# Mutating a minibinder against [ribosomal protein bS18]-alanine N-acetyltransferase

The target is [ribosomal protein bS18]-alanine N-acetyltransferase from Actinomycetes.

Target sequence: MIARATGTDLAALVEIERLCFGADAWSETLVRAELDALSRSVLVAREESVVVGYASVMATGDLADLQRVAVRPDRRGRGYGRRLLDEAMRVATLGGADRILLEVAADNGPAIALYRAAGFEELDRRVGYYGAGRDALVLRVDLDAR

Starting binder sequence: RALDMILSALMKIYDQFKNASEEEFLKFAKEKIKWYKRNGLKVDEKELLKYAKAFYKEAKKNGLEGAAEWFYRKYINQ

A model of the two together, with the target as the first chain:
């Protein structure tokens, strides 16, 4: 089940960040900021009553930026990532966006595969963006290009 | 609107690169602003880099949450 996050999800999202990103995890301060901001749509995937993943999408005018998609490691491969991504794209479209941008580590093969399956294409590559030998890809999908 | 997206980017850069110098922080901020602009966000790059510099100094002084609140009050909620 995919639903809008509430403030009571803060601890679960912080834990998902820790499990998924380790040293690169967003702090509790950043996660709280995502939950509190009116410009974000924060979505959670639940298995029964347990939050197993989340996504955050931000929009301003006709441009959206997919801030995060994360699924607990022990729940991957069950379609939650794609369901979160599809709902984030739907919410962005309903809010008036005609394109979504995201950044992803170039060595994150599973995430890149997920985004490409949803129609995202590479727009740019930033050599060394995350440090020496750690590139970022900038991906884009056009929501109205269909 | 645009400033809310910029604030979000500055917070994330600061949080992810806590040990970055002001110069390194501004480099990352400049790159983020440029690709938003390339993709249609209507912004004044020179003005936003001044905001990014002020944000960095505020964050070093008062922490990330304090800097975010300060930025919001000063530039967004007027």
């Amino acid at each position: 089940m995919i639903a809008r996050a509430t403030g009571t999800d803060l601890a679960a999202l912080v834990e998902i960040e820790r499990l998924c990103f380790g040293a690169d995890a967003w702090s509790e301060t950043l996660v709280r900021a995502e939950l509190d901001a009116l410009s974000r749509s924060v979505l959670v995937a639940r298995e029964e009553s347990v939050v197993v993943g989340y996504a955050s999408v931000m929009a301003t005018g006709d441009l959206a930026d997919l801030q995060r998609v994360a699924v607990r490691p022990d729940r991957r491969g069950r379609g939650y990532g794609r369901r979160l991504l599809d709902e984030a794209m739907r919410v962005a479209t309903l809010g008036g966006a005609d394109r979504i941008l995201l950044e992803v580590a170039a060595d994150n093969g599973p995430a890149i595969a997920l985004y490409r399956a949803a129609g995202f294409e590479e727009l740019d590559r930033r050599v060394g963006y995350y440090g020496a030998g750690r590139d970022a890809l900038v991906l884009r999908v056009d929501l109205d290009a269909r | 609107r645009a400033l809310d997206m910029i604030l979000s980017a500055l917070m994330k850069i600061y949080d992810q690169f806590k040990n970055a110098s002001e110069e390194e922080f501004l480099k990352f901020a400049k790159e983020k602003i440029k690709w938003y602009k390339r993709n249609g966000l209507k912004v004044d790059e020179k003005e936003l880099l001044k905001y990014a510099k002020a944000f960095y100094k505020e964050a070093k002084k008062n922490g990330l949450e304090g800097a975010a609140e300060w930025f919001y009050r000063k530039y967004i909620n007027q």

All structures and binding effects here are model predictions, so experiments might show something different.

## Design 1: K12S, E31S and N39A

What do smaller side chains in the binder's first two helices do?

Prediction: Binding is weaker than for the starting design, which remains the parent. Serine gives up K12's salt bridge to target E34 and hydrogen bond to Q67, while A39 loses the hydrogen bond to target R140. These losses probably outweigh S31's new hydrogen bond to target R126.

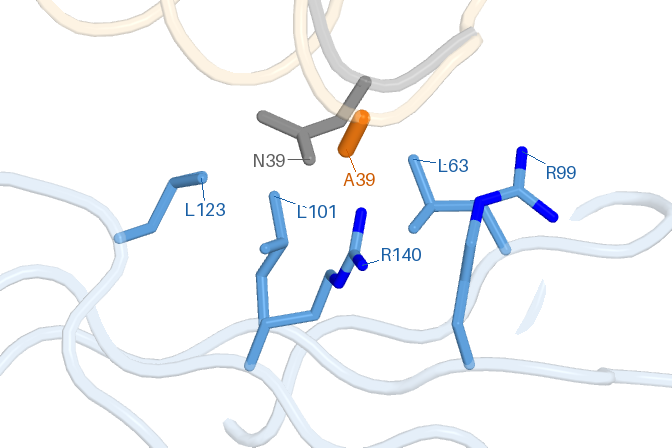
N39A near target L101 and R140, with the old side chain gray, the new one orange and target residues blue. The close-ups each come from a single predicted structure, whose polar contacts are dashed; the discussion ignores those that don't recur across predictions.

## Design 2: D4E, K12R and Y72R

How do longer charged residues in helix 1 fare alongside an arginine in helix 4?

Prediction: Affinity increases, and this becomes the parent. E4 gains a salt bridge to target R40. R12 still rests against target W26, L30 and Q67, but pairs with D65 instead of E34. Better charge pairing may explain the gain, even though R72 sits near the like-charged target R40.

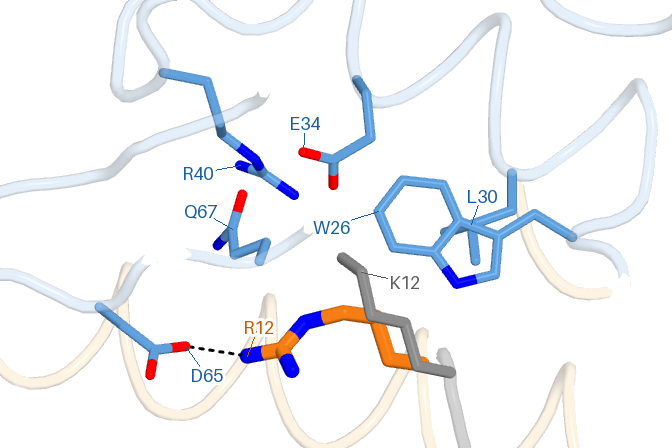
K12R among target W26, L30, E34 and D65.

## Design 3: F28V and E65D

Does trimming side chains in helices 2 and 4 matter?

Prediction: Affinity is essentially unchanged, and the parent stays. V28 keeps phenylalanine's contact with target Y129 and adds a backbone hydrogen bond to R126. The shorter D65 on the binder loses the salt bridge to target R32, so either that bridge matters little or the changes offset each other.

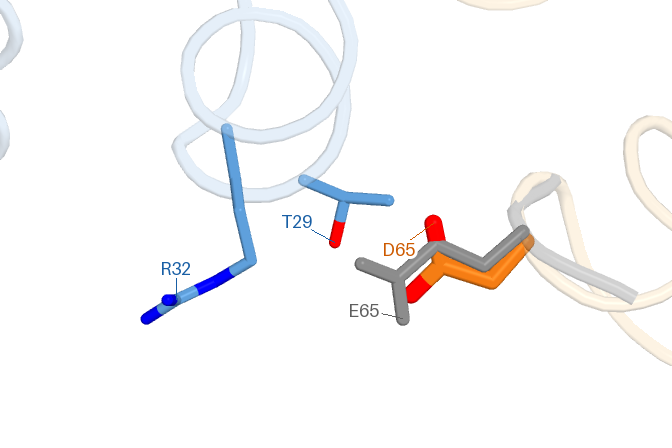
E65D beside target T29 and R32.

## Design 4: R12E and E65R

What happens when two binder charges are reversed?

Prediction: Binding is far weaker, and the binder cannot be placed reliably. In the parent, R12 pairs with target D65, and the binder's E65 with target R32. The reversals would plausibly turn both attractions into repulsions.

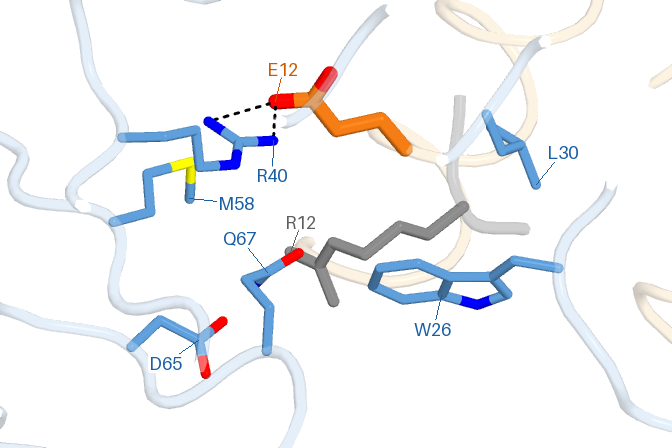
R12E with target W26, L30, D65 and Q67.

## Design 5: E4R and M11I

How does helix 1 respond to an arginine and an isoleucine?

Prediction: Affinity decreases sharply, with no dependable model of the complex. Arginine would replace E4's salt bridge to target R40 with a like-charge encounter. Branched isoleucine may also fit against target L30 less easily than the flexible M11.

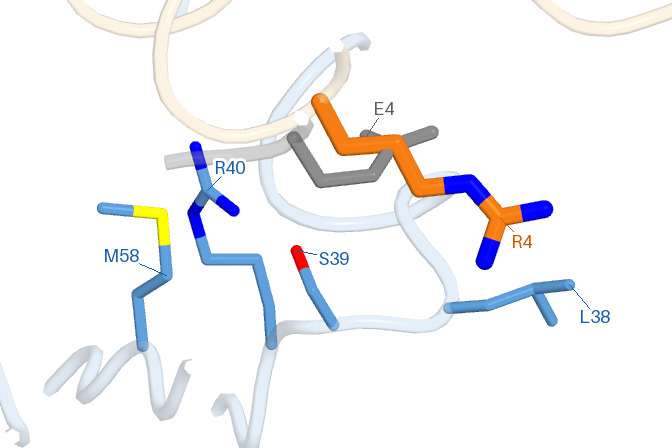
E4R near target S39 and R40.

## Design 6: M5A, M11W and K18N

What follows from shrinking one methionine, enlarging another and replacing a loop lysine?

Prediction: This is a much poorer binder, and its position is uncertain. Alanine is probably too small to cover M5's patch on the target strands: M58, T60, L63, A64 and D65. Tryptophan could crowd target L30, while K18 only grazes target S27 in the parent.

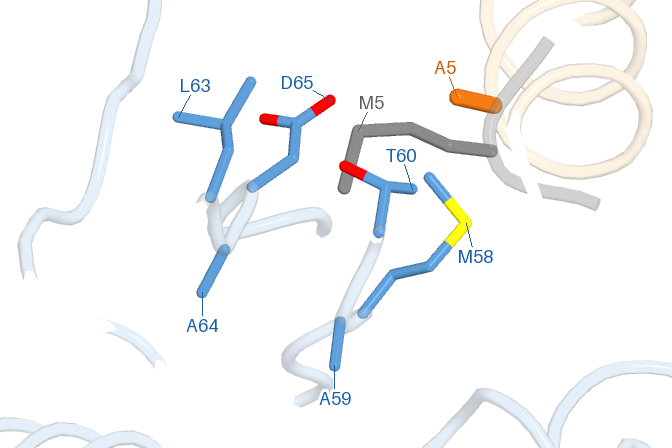
M5A against target M58, T60 and L63.

## Design 7: D15S and K32E

What is the effect of removing an acid from helix 1 and adding one to helix 2?

Prediction: The pair greatly destabilizes the complex, leaving no trustworthy arrangement. The parent's D15 hydrogen bonds to both the backbone and side chain of target S27, which serine may not manage. E32 would face target E103, the acid that K32 pairs with.

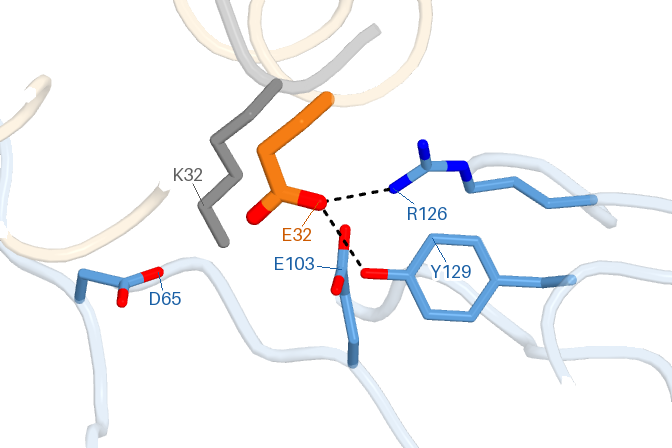
K32E near target D65, E103 and R126.

## Design 8: F17M and Y36Q

How does the binder fare with flexible chains in place of two aromatic rings?

Prediction: Affinity is lower. M17, in the loop after helix 1, loses phenylalanine's contact with target Y129. Q36 keeps the hydrogen bond to target D65 and lies against L63 and L101, but the binder's first two residues lose their backbone hydrogen bonds to target T60.

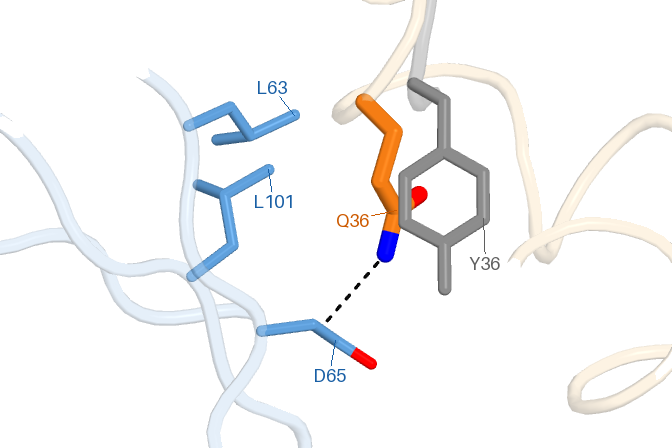
Y36Q among target L63, D65 and L101.

## Design 9: E4T and Y36H

What do threonine in helix 1 and histidine in helix 2 bring?

Prediction: Binding is weaker. T4 loses the contacts with target S39 and R40. H36 touches target L63 and L101 but lacks tyrosine's hydrogen bond to D65. The backbone bonds to target T60 disappear again, hinting that Y36 helps seat the binder.

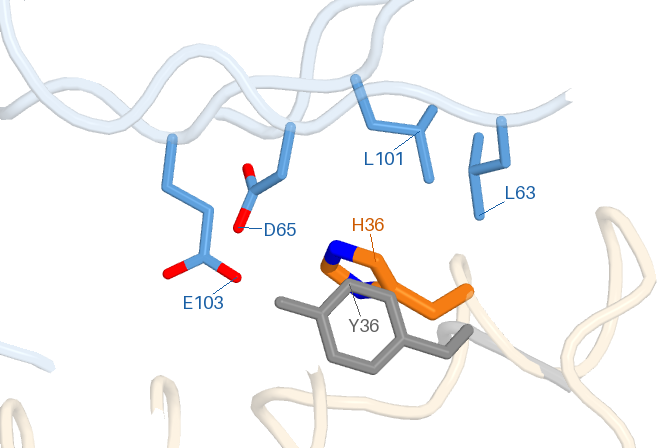
Y36H with target L63, D65 and L101.

## Design 10: M5L and D15L

What happens with a leucine toward each end of helix 1?

Prediction: Affinity falls steeply, and the binding geometry is unresolved. Leucine's side chain cannot make D15's hydrogen bonds to target S27. At position 5 it stays hydrophobic, but its branching may suit the target strands less well than methionine's slender chain.

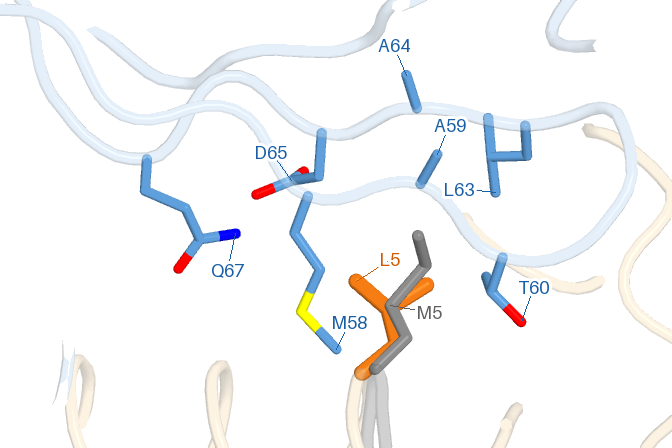
M5L beside target M58, T60 and L63.

## Design 11: R12Y and E31M

How do bulky neutral residues compare with these charged ones?

Prediction: Binding is much weaker. Y12 merely brushes target W26, L30 and Y130, and the salt bridge to target D65 is gone. M31 trades a salt bridge with target R126 for a backbone hydrogen bond and contact with R126 and Y129, which apparently does not compensate.

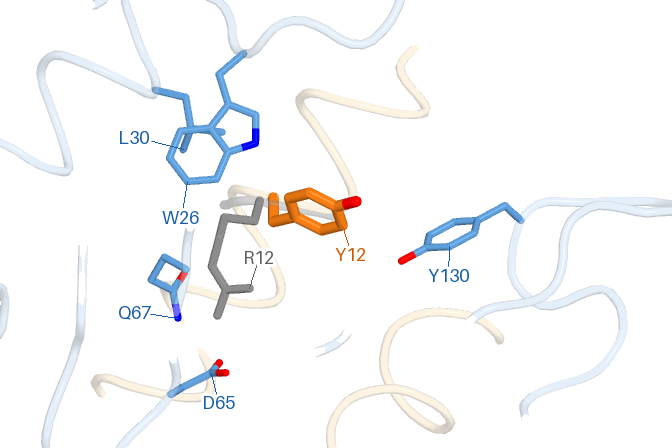
R12Y near target W26, L30, D65 and Y130.

## Design 12: E4Q, I13L and R38T

What comes of neutralizing two charges and swapping isoleucine for leucine?

Prediction: The design is a far poorer binder, with no reliable placement. The mutations remove the charges that pair E4 with target R40 and R38 with target D124, a likely cause. I13 has only marginal contact with target Y129 in the parent.

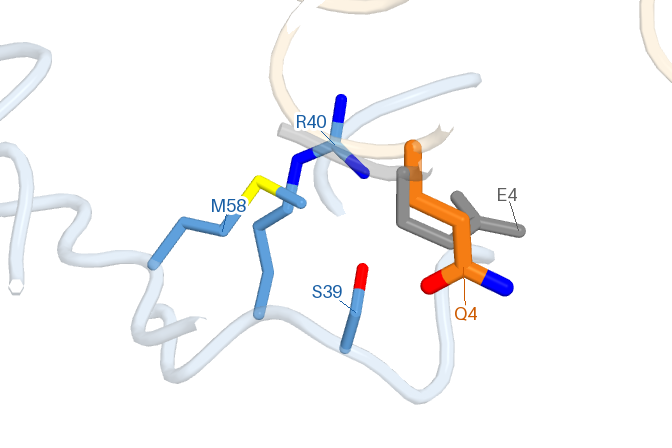
E4Q next to target S39 and R40.

## Design 13: D15N and L41K

What do an amide in helix 1 and a lysine in a loop change?

Prediction: Affinity is far lower, and the model settles on no convincing complex. Asparagine resembles D15 in shape but swaps an acceptor oxygen for a donor group, possibly upsetting the bonds to target S27. K41 adds charge where leucine skims target T60 and L63.

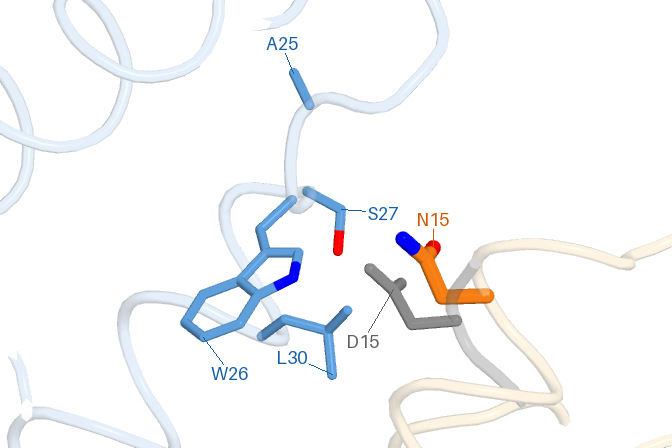
D15N beside target W26, S27 and L30.

## Design 14: Q16R and W35A

What if helix 1 gains an arginine while helix 2 loses a tryptophan?

Prediction: Binding is stronger, making this the new parent. R16 keeps glutamine's contact with target Y130 and adds a salt bridge to D24, despite the nearby target R134. A35 gives up most of tryptophan's contact with target L101 and V138. The new bridge may drive the gain, but neither mutation is tried alone.

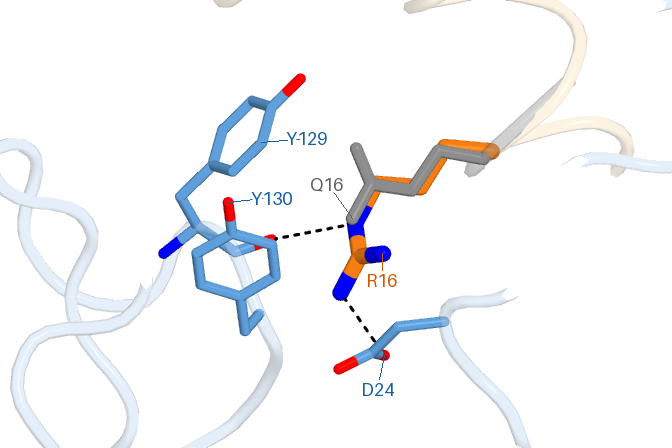
Q16R with target D24, Y129 and Y130.

## Design 15: D15E and R38K

Does side-chain shape matter when the charges stay the same?

Prediction: Affinity decreases. E15 still hydrogen bonds to the side chain of target S27 but misses its backbone. K38 makes no lasting contact where arginine bridges to target D124. Reach and geometry appear to count as well as charge.

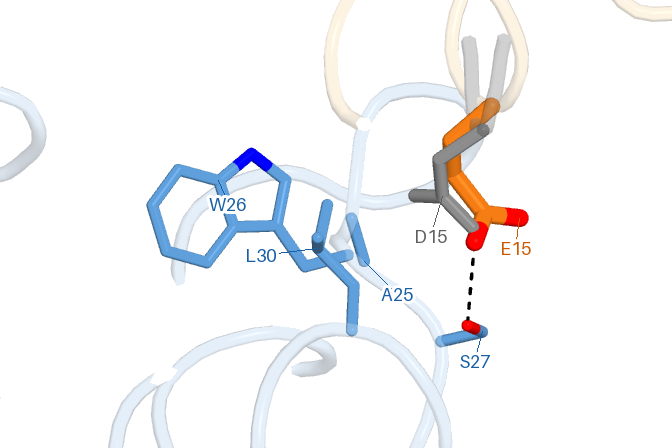
D15E near target S27 and L30.

## Design 16: R16A and N39I

How do nonpolar residues perform at these helix positions?

Prediction: They strongly destabilize the complex, and the binder's orientation is in doubt. Alanine cannot keep R16's salt bridge to target D24, and isoleucine's side chain cannot keep N39's hydrogen bond to target R140. Either loss could contribute.

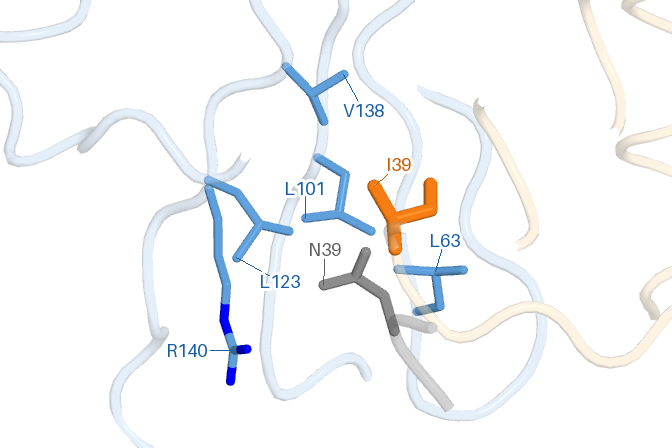
N39I among target L101, L123 and R140.

## Design 17: R1S and K32F

What happens when two basic residues become serine and phenylalanine?

Prediction: Affinity is higher, and this design takes over as parent. S1 retains the backbone hydrogen bond to target T60. F32 surrenders lysine's salt bridges to target D65 and E103, but lies against E103 and R126, with a backbone hydrogen bond to R126. Added packing and relief of repulsion from R126 may repay the loss.

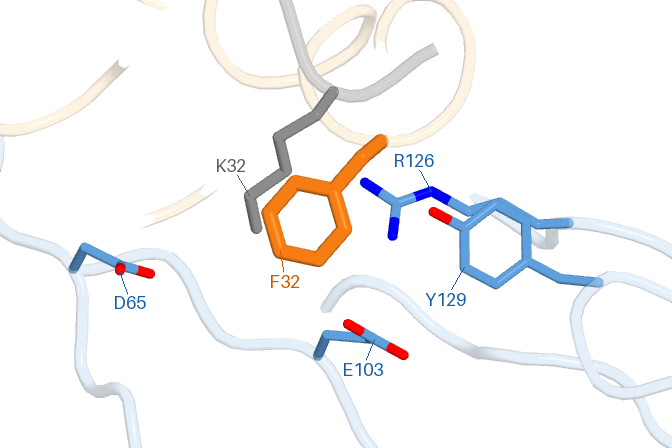
K32F with target D65, E103 and R126.

## Design 18: F17L and L41M

What do hydrophobic swaps in the binder's loops do?

Prediction: Binding is far weaker. Like methionine earlier, L17 loses contact with target Y129, suggesting that this position favors a ring. M41 gains contact with target L63, while R12 loses its contact with target Q67. These modest shifts do not fully explain so large a drop.

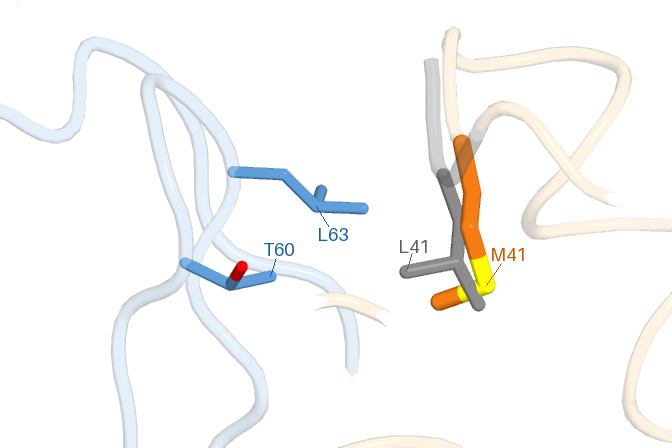
L41M beside target T60 and L63.

## Design 19: E4M and N39Q

How do methionine in helix 1 and a longer amide in helix 2 fare?

Prediction: This is a poorer binder, so the parent stays. Q39 keeps asparagine's contacts and adds target L123. M4, however, leaves target S39 and R40 for M58, and the binder's M5 loses contact with target M58, L63 and A64, perhaps displaced by its neighbor.

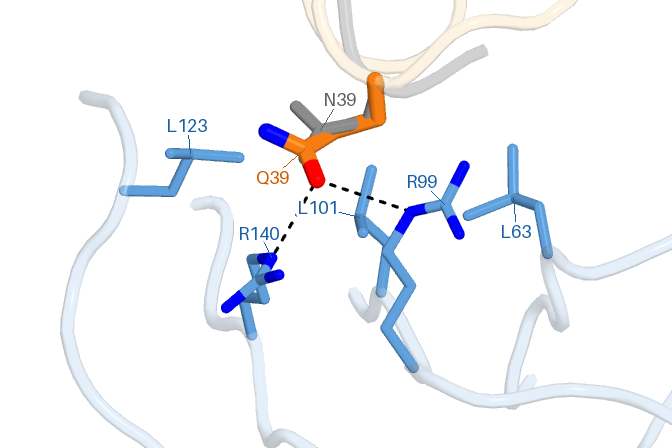
N39Q among target R99, L101, L123 and R140.

## The final design

Design 17 is the best overall, carrying R1S, D4E, K12R, Q16R, K32F, W35A and Y72R. Its predicted binding is far stronger than the starting design's, and its interface is modelled with confidence.

Final sequence: SALEMILSALMRIYDRFKNASEEEFLKFAKEFIKAYKRNGLKVDEKELLKYAKAFYKEAKKNGLEGAAEWFRRKYINQ

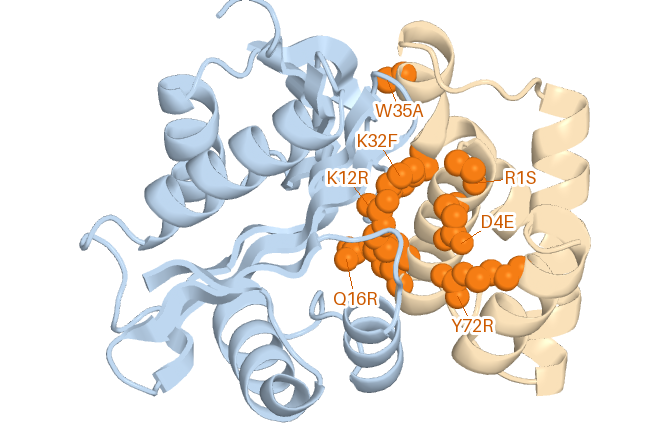
The final complex, with the target pale blue, the binder pale orange and side chains that differ from the start as orange spheres.

## What this target wants

Mutations always come in groups here, so each preference is an inference. Along binder helix 1, the predictions favor glutamate at 4 for target R40, methionine at 5 for the strands around target M58, and methionine at 11 for target L30. They also favor arginines at 12 and 16 for target D65 and D24, and aspartate at 15 for target S27. In the following loop, phenylalanine at 17 suits target Y129.

Along helix 2, they favor phenylalanine at 32 against target E103 and R126, tyrosine at 36 for target D65, arginine at 38 for target D124, and asparagine at 39 for target R140. Positions 1, 28, 35 and 65 appear to tolerate smaller residues.

The predictions argue against removing or reversing the charges at binder positions 4 and 12, putting an acid at 32, or losing the ring at 17. Even close substitutes for D15 accompany weaker predicted binding.